Shaping a Nanobody Against a Rhodococcus Cupin Domain

A glutamate on a short helix is the landmark of this site, with side chains from each of the nanobody's three binding loops (CDRs) gathered around it. A neighboring strand adds more acidic residues. The target is an (S)-ureidoglycine aminohydrolase cupin domain-containing protein from Rhodococcus.

Target sequence: MTGVVAWQSGPHTEARTTNLDYHRLPDEQVVHGPAPRVGERVLGDFAGTTVGVWEIEPSISSDVEIDEVFVVLSGHATVQFEDGTPDLELVPGSVVRVRSGQKTRWIVRETLRKVFVAAASD

Starting nanobody: DVQLVESGGGSVQAGGSLRLSCAASGRTFILFVMAWFRQAPGKEREFVVAINLVVGRTSYADSVKGRFTISVDNAKDTVYLQMNSLKPEDTAVYYCAARISHKHSPWRYDYWGLGTQVTVSS

In silico complex, binder last:
């Protein structure tokens, strides 16, 4: 119950321009260069998922993915996978499914903003 | 579902060394970062060190830099904390922590051990 986020706005949010809460990416997640700011706004929970908007400044960072689908709204990045999956070029309109446990590197060339639908945290 | 178990704590005189271990079990393939935190009586828990399990990058608190070294044995899902040149102010319960991908909340640690006591006497 306490992990469920009630839907925070009416039936419509303009994801391209909504204000986000920004924080610096922890240093250990940065592969190279200075830590970028990451912005996030959780819209709410839906059907066992969390839906939100996310943004990251140009940077090179690493991740171990969770189960998530996202749609890129703006920006450009390359996502590299350790598991042999070919490099993925992210551009506006890209719809992507990443799976829990995939080890990735994100090379963000232009500030990337996405709508995400991710497995809710336990 | 991940469990973290610390070992290696104990008592040592100032100037001495200890090596802590943290063994992870369960769905360890989802883990992105492992870290050590510590808490002395009457103080807030503080960050000690983290290691990125994808690229091996580390981040150390200034108070331990040059004295403590984190390492990982990927085959055993175990991280180690080598603590050298110990000081009485290093006395604390040391907690192993692990984070899955939360680019959406990149500072949150999802799994915690029960802690191991380190006592440094002058």
């Amino acid at each position: 119950m306490t992990g469920v986020v009630a839907w925070q706005s009416g039936p419509h949010t303009e994801a391209r321009t909504t204000n986000l809460d920004y924080h610096r990416l922890p240093d250990e997640q940065v592969v190279h260069g200075p830590a970028p700011r990451v912005g996030e706004r959780v819209l709410g929970d839906f059907a066992g998922t969390t839906v939100g908007v996310w943004e990251i400044e140009p940077s090179i960072s690493s991740d171990v993915e969770i189960d998530e689908v996202f749609v890129v709204l703006s920006g450009h990045a390359t996502v590299q996978f350790e598991d042999g999956t070919p490099d993925l070029e992210l551009v506006p309109g890209s719809v992507v499914r990443v799976r829990s446990g995939q080890k990735t590197r994100w090379i963000v060339r232009e500030t990337l903003r996405k709508v995400f639908v991710a497995a809710a945290s336990d | 579902d991940v469990q973290l178990v610390e070992s290696g704590g104990g008592s040592v005189q100032a100037g001495g060394s200890l090596r802590l271990s943290c063994a992870a079990s369960g769905r360890t393939f989802i883990l992105f970062v492992m870290a050590w935190f510590r808490q002395a009586p009457g103080k807030e828990r503080e960050f000690v060190v983290a290691i990125n399990l994808v690229v091996g990058r580390t981040s150390y608190a200034d108070s331990v830099k040059g004295r403590f070294t984190i390492s990982v044995d990927n085959a055993k899902d175990t991280v180690y904390l080598q603590m050298n040149s110990l000081k009485p102010e290093d006395t604390a319960v040391y907690y192993c922590a692990a984070r899955i991908s939360h680019k959406h909340s990149p500072w949150r640690y999802d799994y915690w051990g029960l802690g191991t006591q380190v006592t440094v006497s002058s």

All structures here are predictions, and every outcome is computed from their interfaces rather than measured. Numbering runs sequentially along each chain, without an antibody scheme. Each candidate carries one or more swaps in the binder and is compared with the parent, the best design up to that point.

1. Leu31Ala in CDR1, with Ser101Gly and Arg108Tyr in CDR3, gives a much poorer predicted binder. In the parent, Ser101 hydrogen-bonds to target Asp63, Leu31 grazes target Val64, and Arg108 has no lasting partner. The candidate cannot be placed reliably on the target. Glycine removes the bonding hydroxyl and may loosen the loop, but any of the swaps could be responsible.

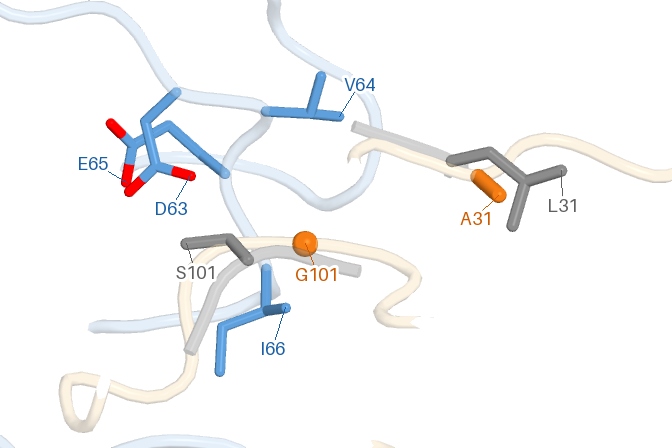
Ser101Gly and Leu31Ala near target Asp63, Val64, Glu65 and Ile66, with old side chains gray, new ones orange and target residues blue. Dashes in these pictures mark polar contacts in a single prediction; only those that persist from model to model count as bonds in the text.

2. Phe32Trp, alone in CDR1, scores below the parent. The phenyl ring lies against target Gln29, Ser62, Asp63 and Val64, spanning helix and strand. With tryptophan, the model finds no dependable binding arrangement. The larger indole probably fits this space less well, so aromatic character alone seems insufficient.

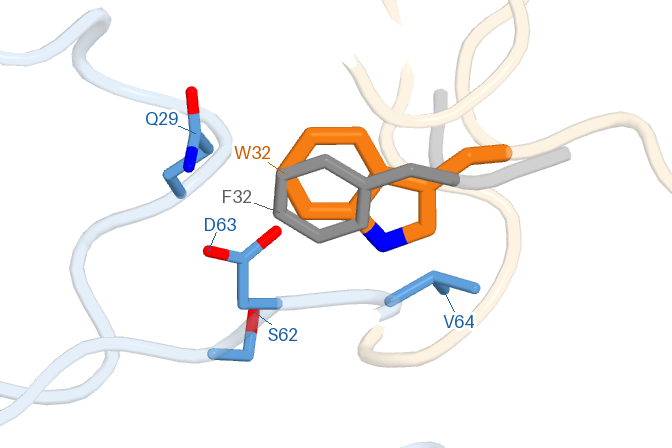
Phe32Trp beside target Gln29, Ser62, Asp63 and Val64.

3. With Val55Thr and Arg57Lys in CDR2 and His102Gly in CDR3, predicted binding is improved. Lys57 keeps arginine's hydrogen bonds to the backbone of target Asp27 and Val30, but now rests against Glu28 instead of Val30. Binder Ser59 also reaches that glutamate. His102 only brushed target Ser121, whereas Gly102 makes a backbone hydrogen bond to target Asp63, perhaps because a residue without a side chain can approach more closely. Thr55 touches target Val31 and Ser62 more lightly than valine did. The credit cannot be divided, and all three swaps are carried forward.

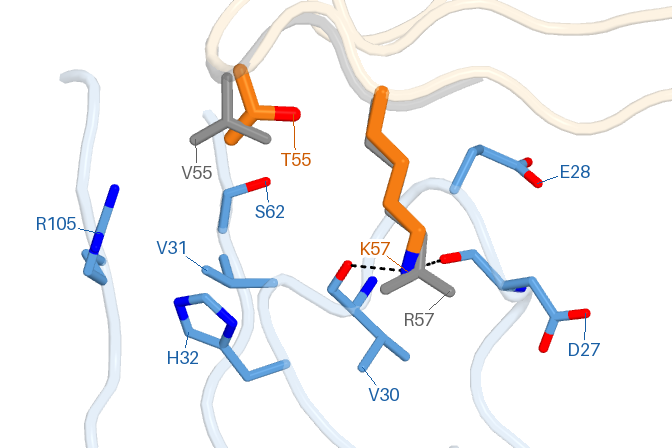
Arg57Lys and Val55Thr with target Asp27, Glu28, Val30, Val31 and Ser62.

4. Ala50Val in CDR2 joins Lys103Asp and Pro106Phe in CDR3, and the predicted effect is strongly negative. In the parent, binder Lys103 forms salt bridges with target Asp63 and Glu65, Ala50 sits against target Glu28, and Pro106 meets target His23 and Pro26. The candidate's placement is uncertain. Aspartate would turn attraction to the acidic pair into repulsion, a plausible cause, although the other swaps also add bulk at existing contacts.

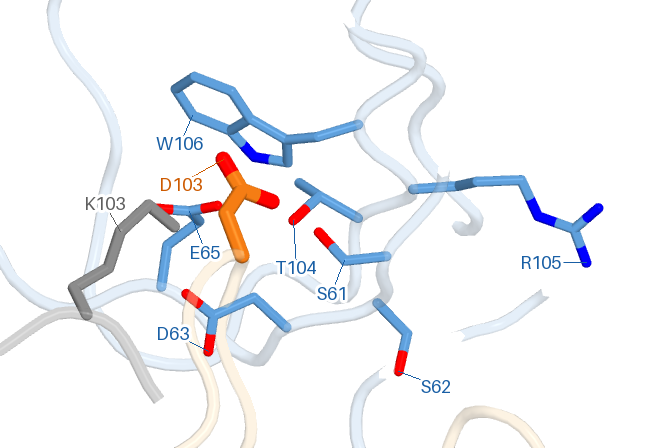
Lys103Asp, overlaid on the parent's pose, near target Ser62, Asp63, Glu65 and Trp106.

5. Val33Ile in CDR1, with His104Asn and Trp107Arg in CDR3, yields a better predicted binder. Ile33 lies against target Glu28, as valine did. Asn104 gives up histidine's hydrogen bonds to target Glu40 and Glu68 and its contact with Phe116, and merely skims His23. Arg107 loses tryptophan's contact with target His23, and binder Ser101 loses its bond to target Asp63. These contacts do not explain the gain, though added positive charge near an acidic surface may help. This candidate becomes the parent.

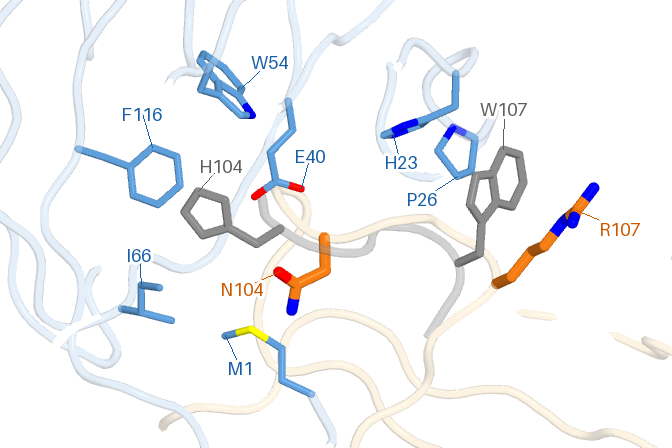
His104Asn and Trp107Arg with target His23, Pro26, Glu40 and Phe116.

6. Three CDR3 swaps, Gly102His, Ser105Asp and Tyr109His, score far below the parent. Gly102 supplies the backbone bond to target Asp63, while Ser105 and Tyr109 lightly touch target His23 and Glu28, respectively. No trustworthy complex emerges. Restoring histidine may obstruct the close approach to Asp63, and aspartate brings negative charge toward an acidic site, but neither effect is isolated.

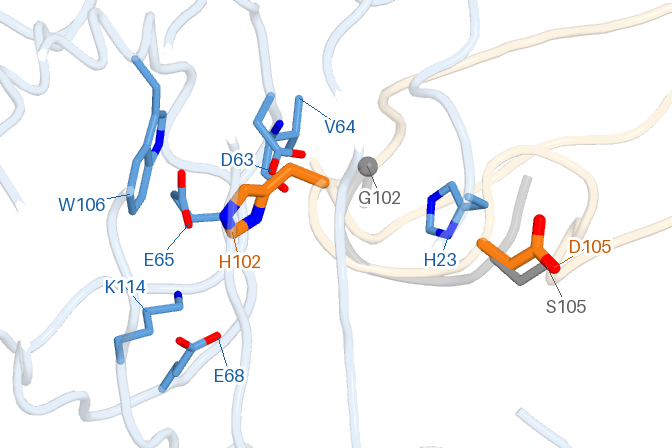
Gly102His and Ser105Asp, overlaid on the parent's pose, near target His23, Asp63, Glu65 and Glu68.

7. For Phe32Asp, Val54Ile and Asp110Gly, one in each CDR, predicted binding is sharply reduced. Val54 normally leans on target Lys103, and Asp110 makes no persistent contact. The candidate has no well-defined position on the target. The likeliest culprit is Asp32, which replaces the ring spanning helix and strand with a small carboxylate beside target Asp63.

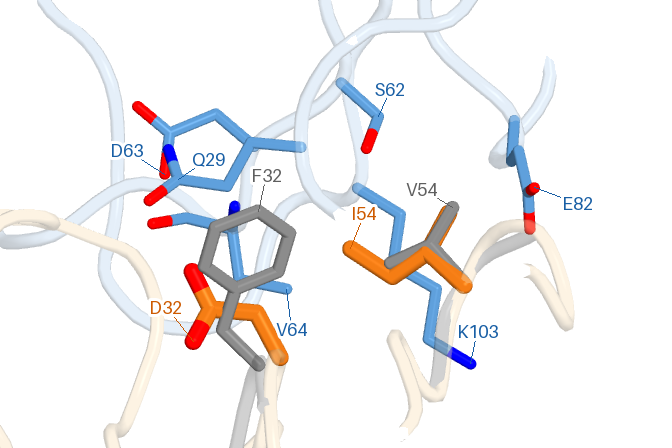
Phe32Asp and Val54Ile, overlaid on the parent's pose, with target Gln29, Asp63, Val64 and Lys103.

8. The combination of Lys57Met in CDR2 with Ser101Phe and Pro106Leu in CDR3 is a far poorer predicted binder. Methionine lacks the amino group with which lysine can bond to the backbone of target Asp27 and Val30. Phenylalanine needs much more room than Ser101, which just reaches target Asp63, Val64 and Ile66. Leucine removes the rigid proline next to target His23 and Pro26. With no reliable model of the complex, each remains a possible cause.

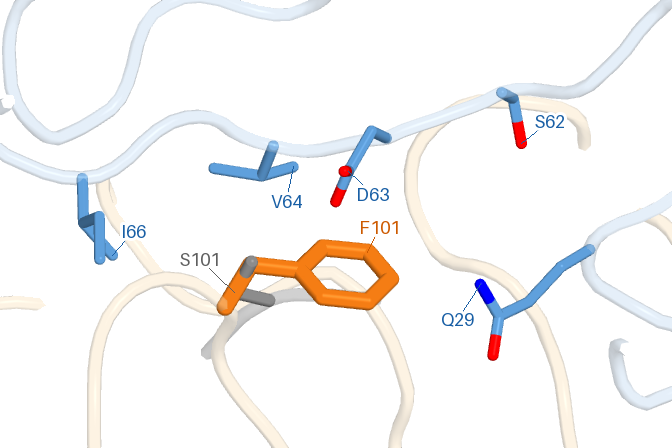
Ser101Phe, overlaid on the parent's pose, beside target Asp63, Val64 and Ile66.

9. The predicted effect of Phe32Leu in CDR1, Val54Met in CDR2 and Tyr111Phe in CDR3 is large and negative. Leu32 retains target Gln29, Asp63 and Val64 but misses Ser62. Met54 extends beyond target Lys103 to Ser62, Glu82 and Thr104, while Phe111 loses a faint contact with target Asp122. Binder Ser59 also leaves target Glu28. A wider reach evidently does not guarantee a better interface, and leucine may be an inadequate substitute for the flat ring.

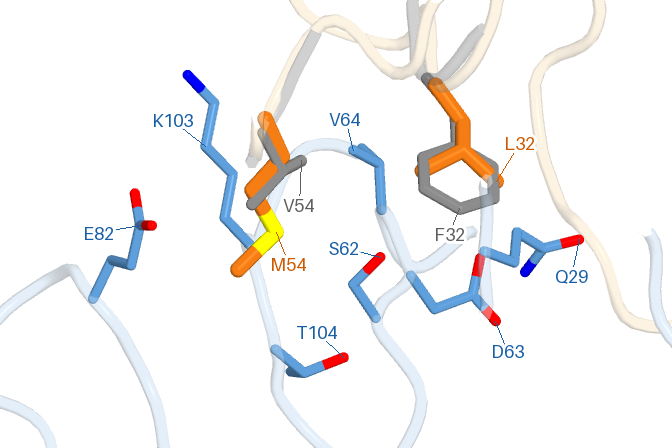
Phe32Leu and Val54Met with target Gln29, Ser62, Asp63, Val64, Glu82 and Lys103.

10. Ser59Lys in CDR2, with Ser101Asn and Tyr111His in CDR3, scores well below the parent. Ser59 sits against target Glu28, Ser101 lies at the edge of the Asp63 strand, and Tyr111 hardly meets the target. The model cannot settle on a complex. Lysine might seem a natural partner for Glu28, but binder Lys57 is already there, so crowding is possible. Asn101 may likewise be too large.

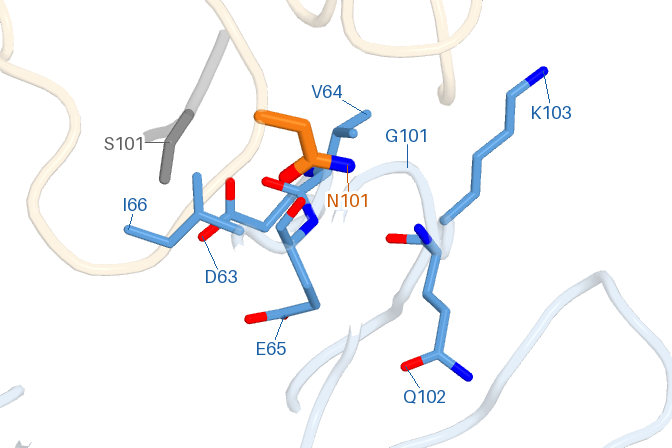
Ser101Asn, overlaid on the parent's pose, near target Asp63, Val64, Glu65 and Ile66.

11. Leu31Tyr in CDR1 leaves predicted binding essentially unchanged. Leucine only grazed target Val64, and tyrosine finds no steady partner. Elsewhere, binder Ile30 gains target Lys103 and binder Asn52 settles against target Glu28, while binder Phe29 loses target Gly101. Binder Lys103 trades target Trp54 for Ile66. These shifts appear to balance, and the parent is retained.

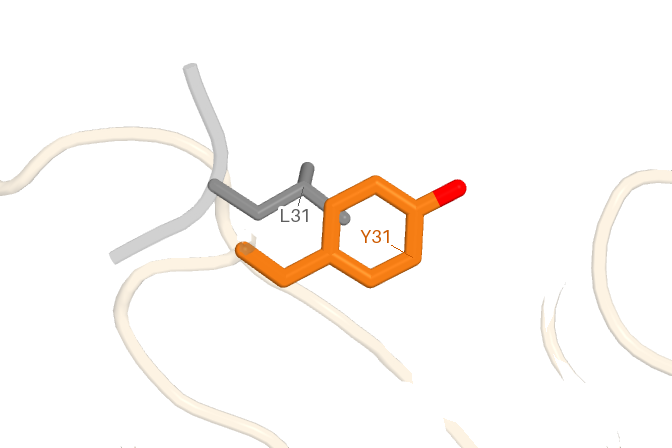
Leu31Tyr, with no target residue near enough to be drawn.

12. With Asn104Met in CDR3, the candidate scores about level with the parent. Asparagine skims target His23, and methionine adds only glancing contacts with target Glu40 and Phe116. Binder Asn52 again rests against target Glu28. Since polar and hydrophobic side chains fare alike, position 104 seems to contribute little here. Asn104 stays.

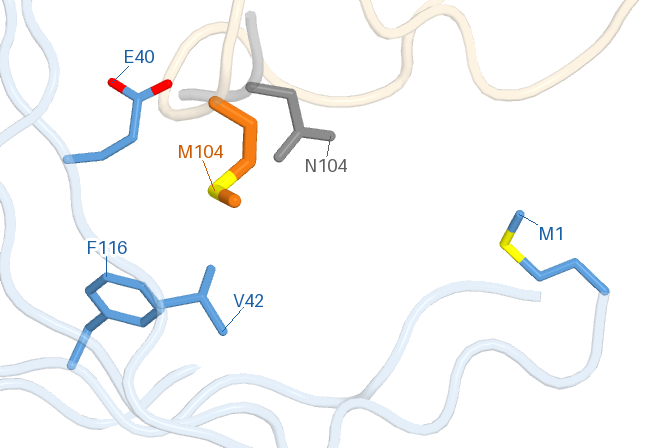
Asn104Met near target Met1, Glu40, Val42 and Phe116.

13. Phe32Asn in CDR1, with Val54His and Ser59Arg in CDR2, greatly reduces predicted binding. The parent's contacts at these positions include target Val64, Lys103 and Glu28, respectively, but the candidate's cannot be assigned with confidence. A small amide probably cannot cover the surface that Phe32 does, and arginine, like lysine, may be too long for position 59.

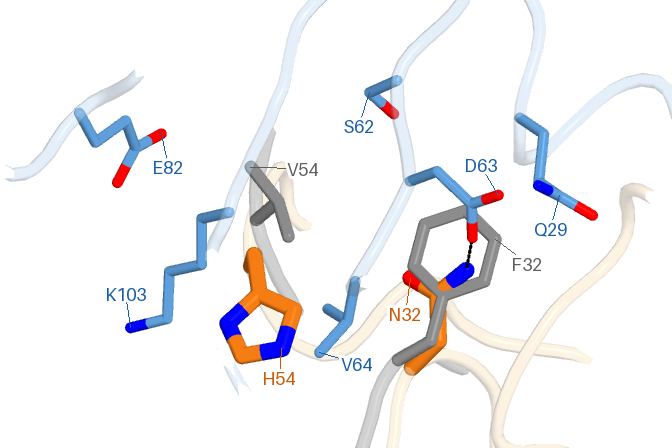
Phe32Asn and Val54His with target Gln29, Ser62, Asp63, Val64, Glu82 and Lys103.

14. Leu31Ile, alone in CDR1, scores above the parent. Isoleucine loses leucine's light touch on target Val64 and has no steady contact of its own. However, binder Ser101 gains a hydrogen bond to the backbone of target Val64, Ile30 replaces Phe29 against target Gly101, and Asn52 rests against target Glu28. Tyrosine at position 31 also brought the Asn52 contact, but neither of the others. The benefit is therefore probably indirect, with the beta-branched side chain adjusting how the loops sit. Ile31 is carried forward.

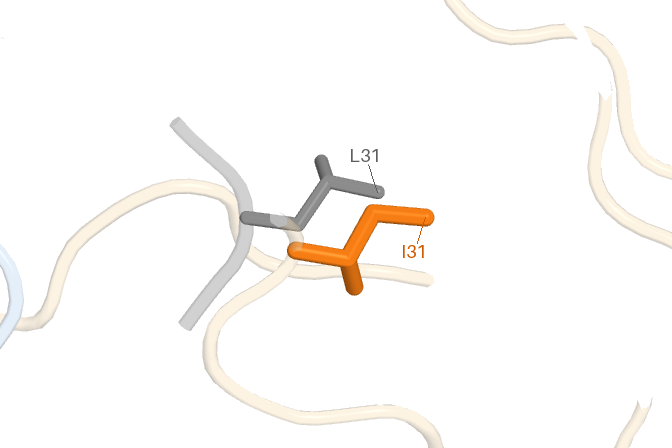
Leu31Ile, with no target residue close enough to appear.

15. Gly102Phe, Lys103Gln and Pro106Lys, all in CDR3, make a much poorer predicted binder. They alter the backbone bond donor or acceptor facing target Asp63, the lysine paired with target Asp63 and Glu65, and the proline against target His23 and Pro26. No convincing arrangement is found. Neutral glutamine would avoid the nearby positive charge of target Lys114 but cannot form salt bridges. That loss may matter, as may the bulk at 102 and the missing proline.

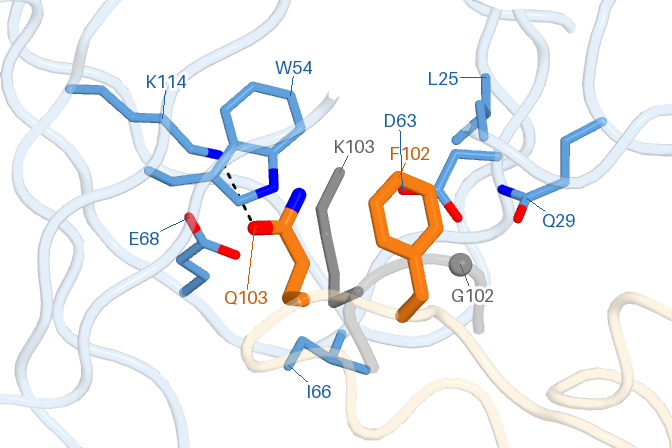
Lys103Gln and Gly102Phe near target Gln29, Trp54, Asp63, Ile66 and Lys114.

16. For Phe32Gln and Ile33Pro in CDR1, with Lys57Pro in CDR2, the predicted effect is heavily negative. The parent uses Phe32 to span helix and strand, and both Ile33 and Lys57 to flank target Glu28. The candidate's orientation is unresolved. Besides removing these side chains, the swaps introduce prolines, which lack a backbone NH and could distort both loops.

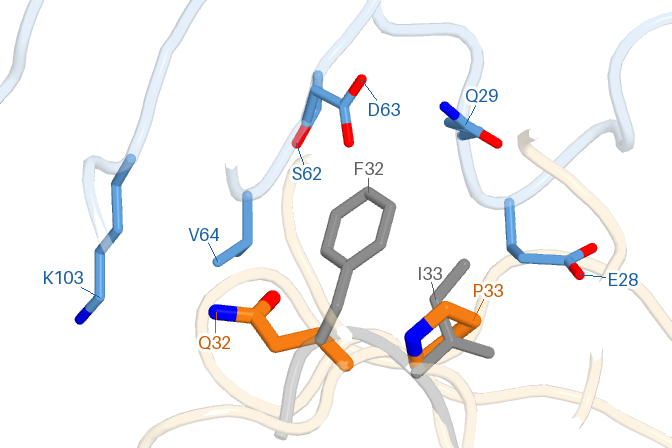
Phe32Gln and Ile33Pro, overlaid on the parent's pose, with target Glu28, Gln29, Ser62, Asp63 and Val64.

The best design overall is candidate 14, which carries Leu31Ile, Val33Ile, Val55Thr, Arg57Lys, His102Gly, His104Asn and Trp107Arg. It is a far better predicted binder than the starting nanobody, and its interface is modelled with confidence.

Final nanobody: DVQLVESGGGSVQAGGSLRLSCAASGRTFIIFIMAWFRQAPGKEREFVVAINLVTGKTSYADSVKGRFTISVDNAKDTVYLQMNSLKPEDTAVYYCAARISGKNSPRRYDYWGLGTQVTVSS

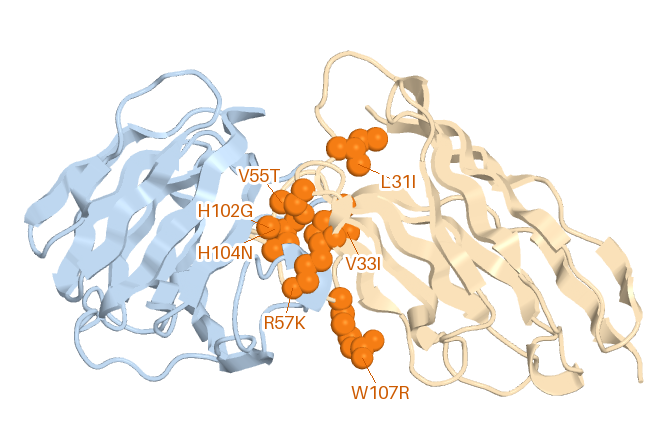
The whole final complex, with the target pale blue, the binder pale orange and side chains that differ from the start as orange spheres.

The predictions favor a binder that grips both the target's Glu28 helix and its Ser62 to Glu65 strand. Phenylalanine at binder position 32 spans the two, and every candidate replacing it scores lower, although only tryptophan is tested alone. Around target Glu28, the favored arrangement has aliphatic Ile33, small Ala50 and Ser59, and Asn52, which hydrogen-bonds to the Glu28 backbone and to target Ser62. Position 57 suits a long, positively charged donor for the backbone of target Asp27 and Val30.

Along the acidic strand, the models favor a small hydroxyl at binder position 101, glycine at 102, and lysine at 103 to pair with target Asp63 and Glu65. Binder Pro106 covers target His23 and Pro26, while Ile30 and Val54 meet target Lys103. Isoleucine is preferred at 31, apparently for its influence on other residues, and 104 accepts asparagine or methionine.

The changes to avoid are negative charge facing the acidic strand, extra bulk at binder positions 50, 59, 101 and 102, loss of Phe32, Lys103 or Pro106, and prolines at 33 or 57. Most of these warnings come from combined swaps, so their individual weight remains an inference.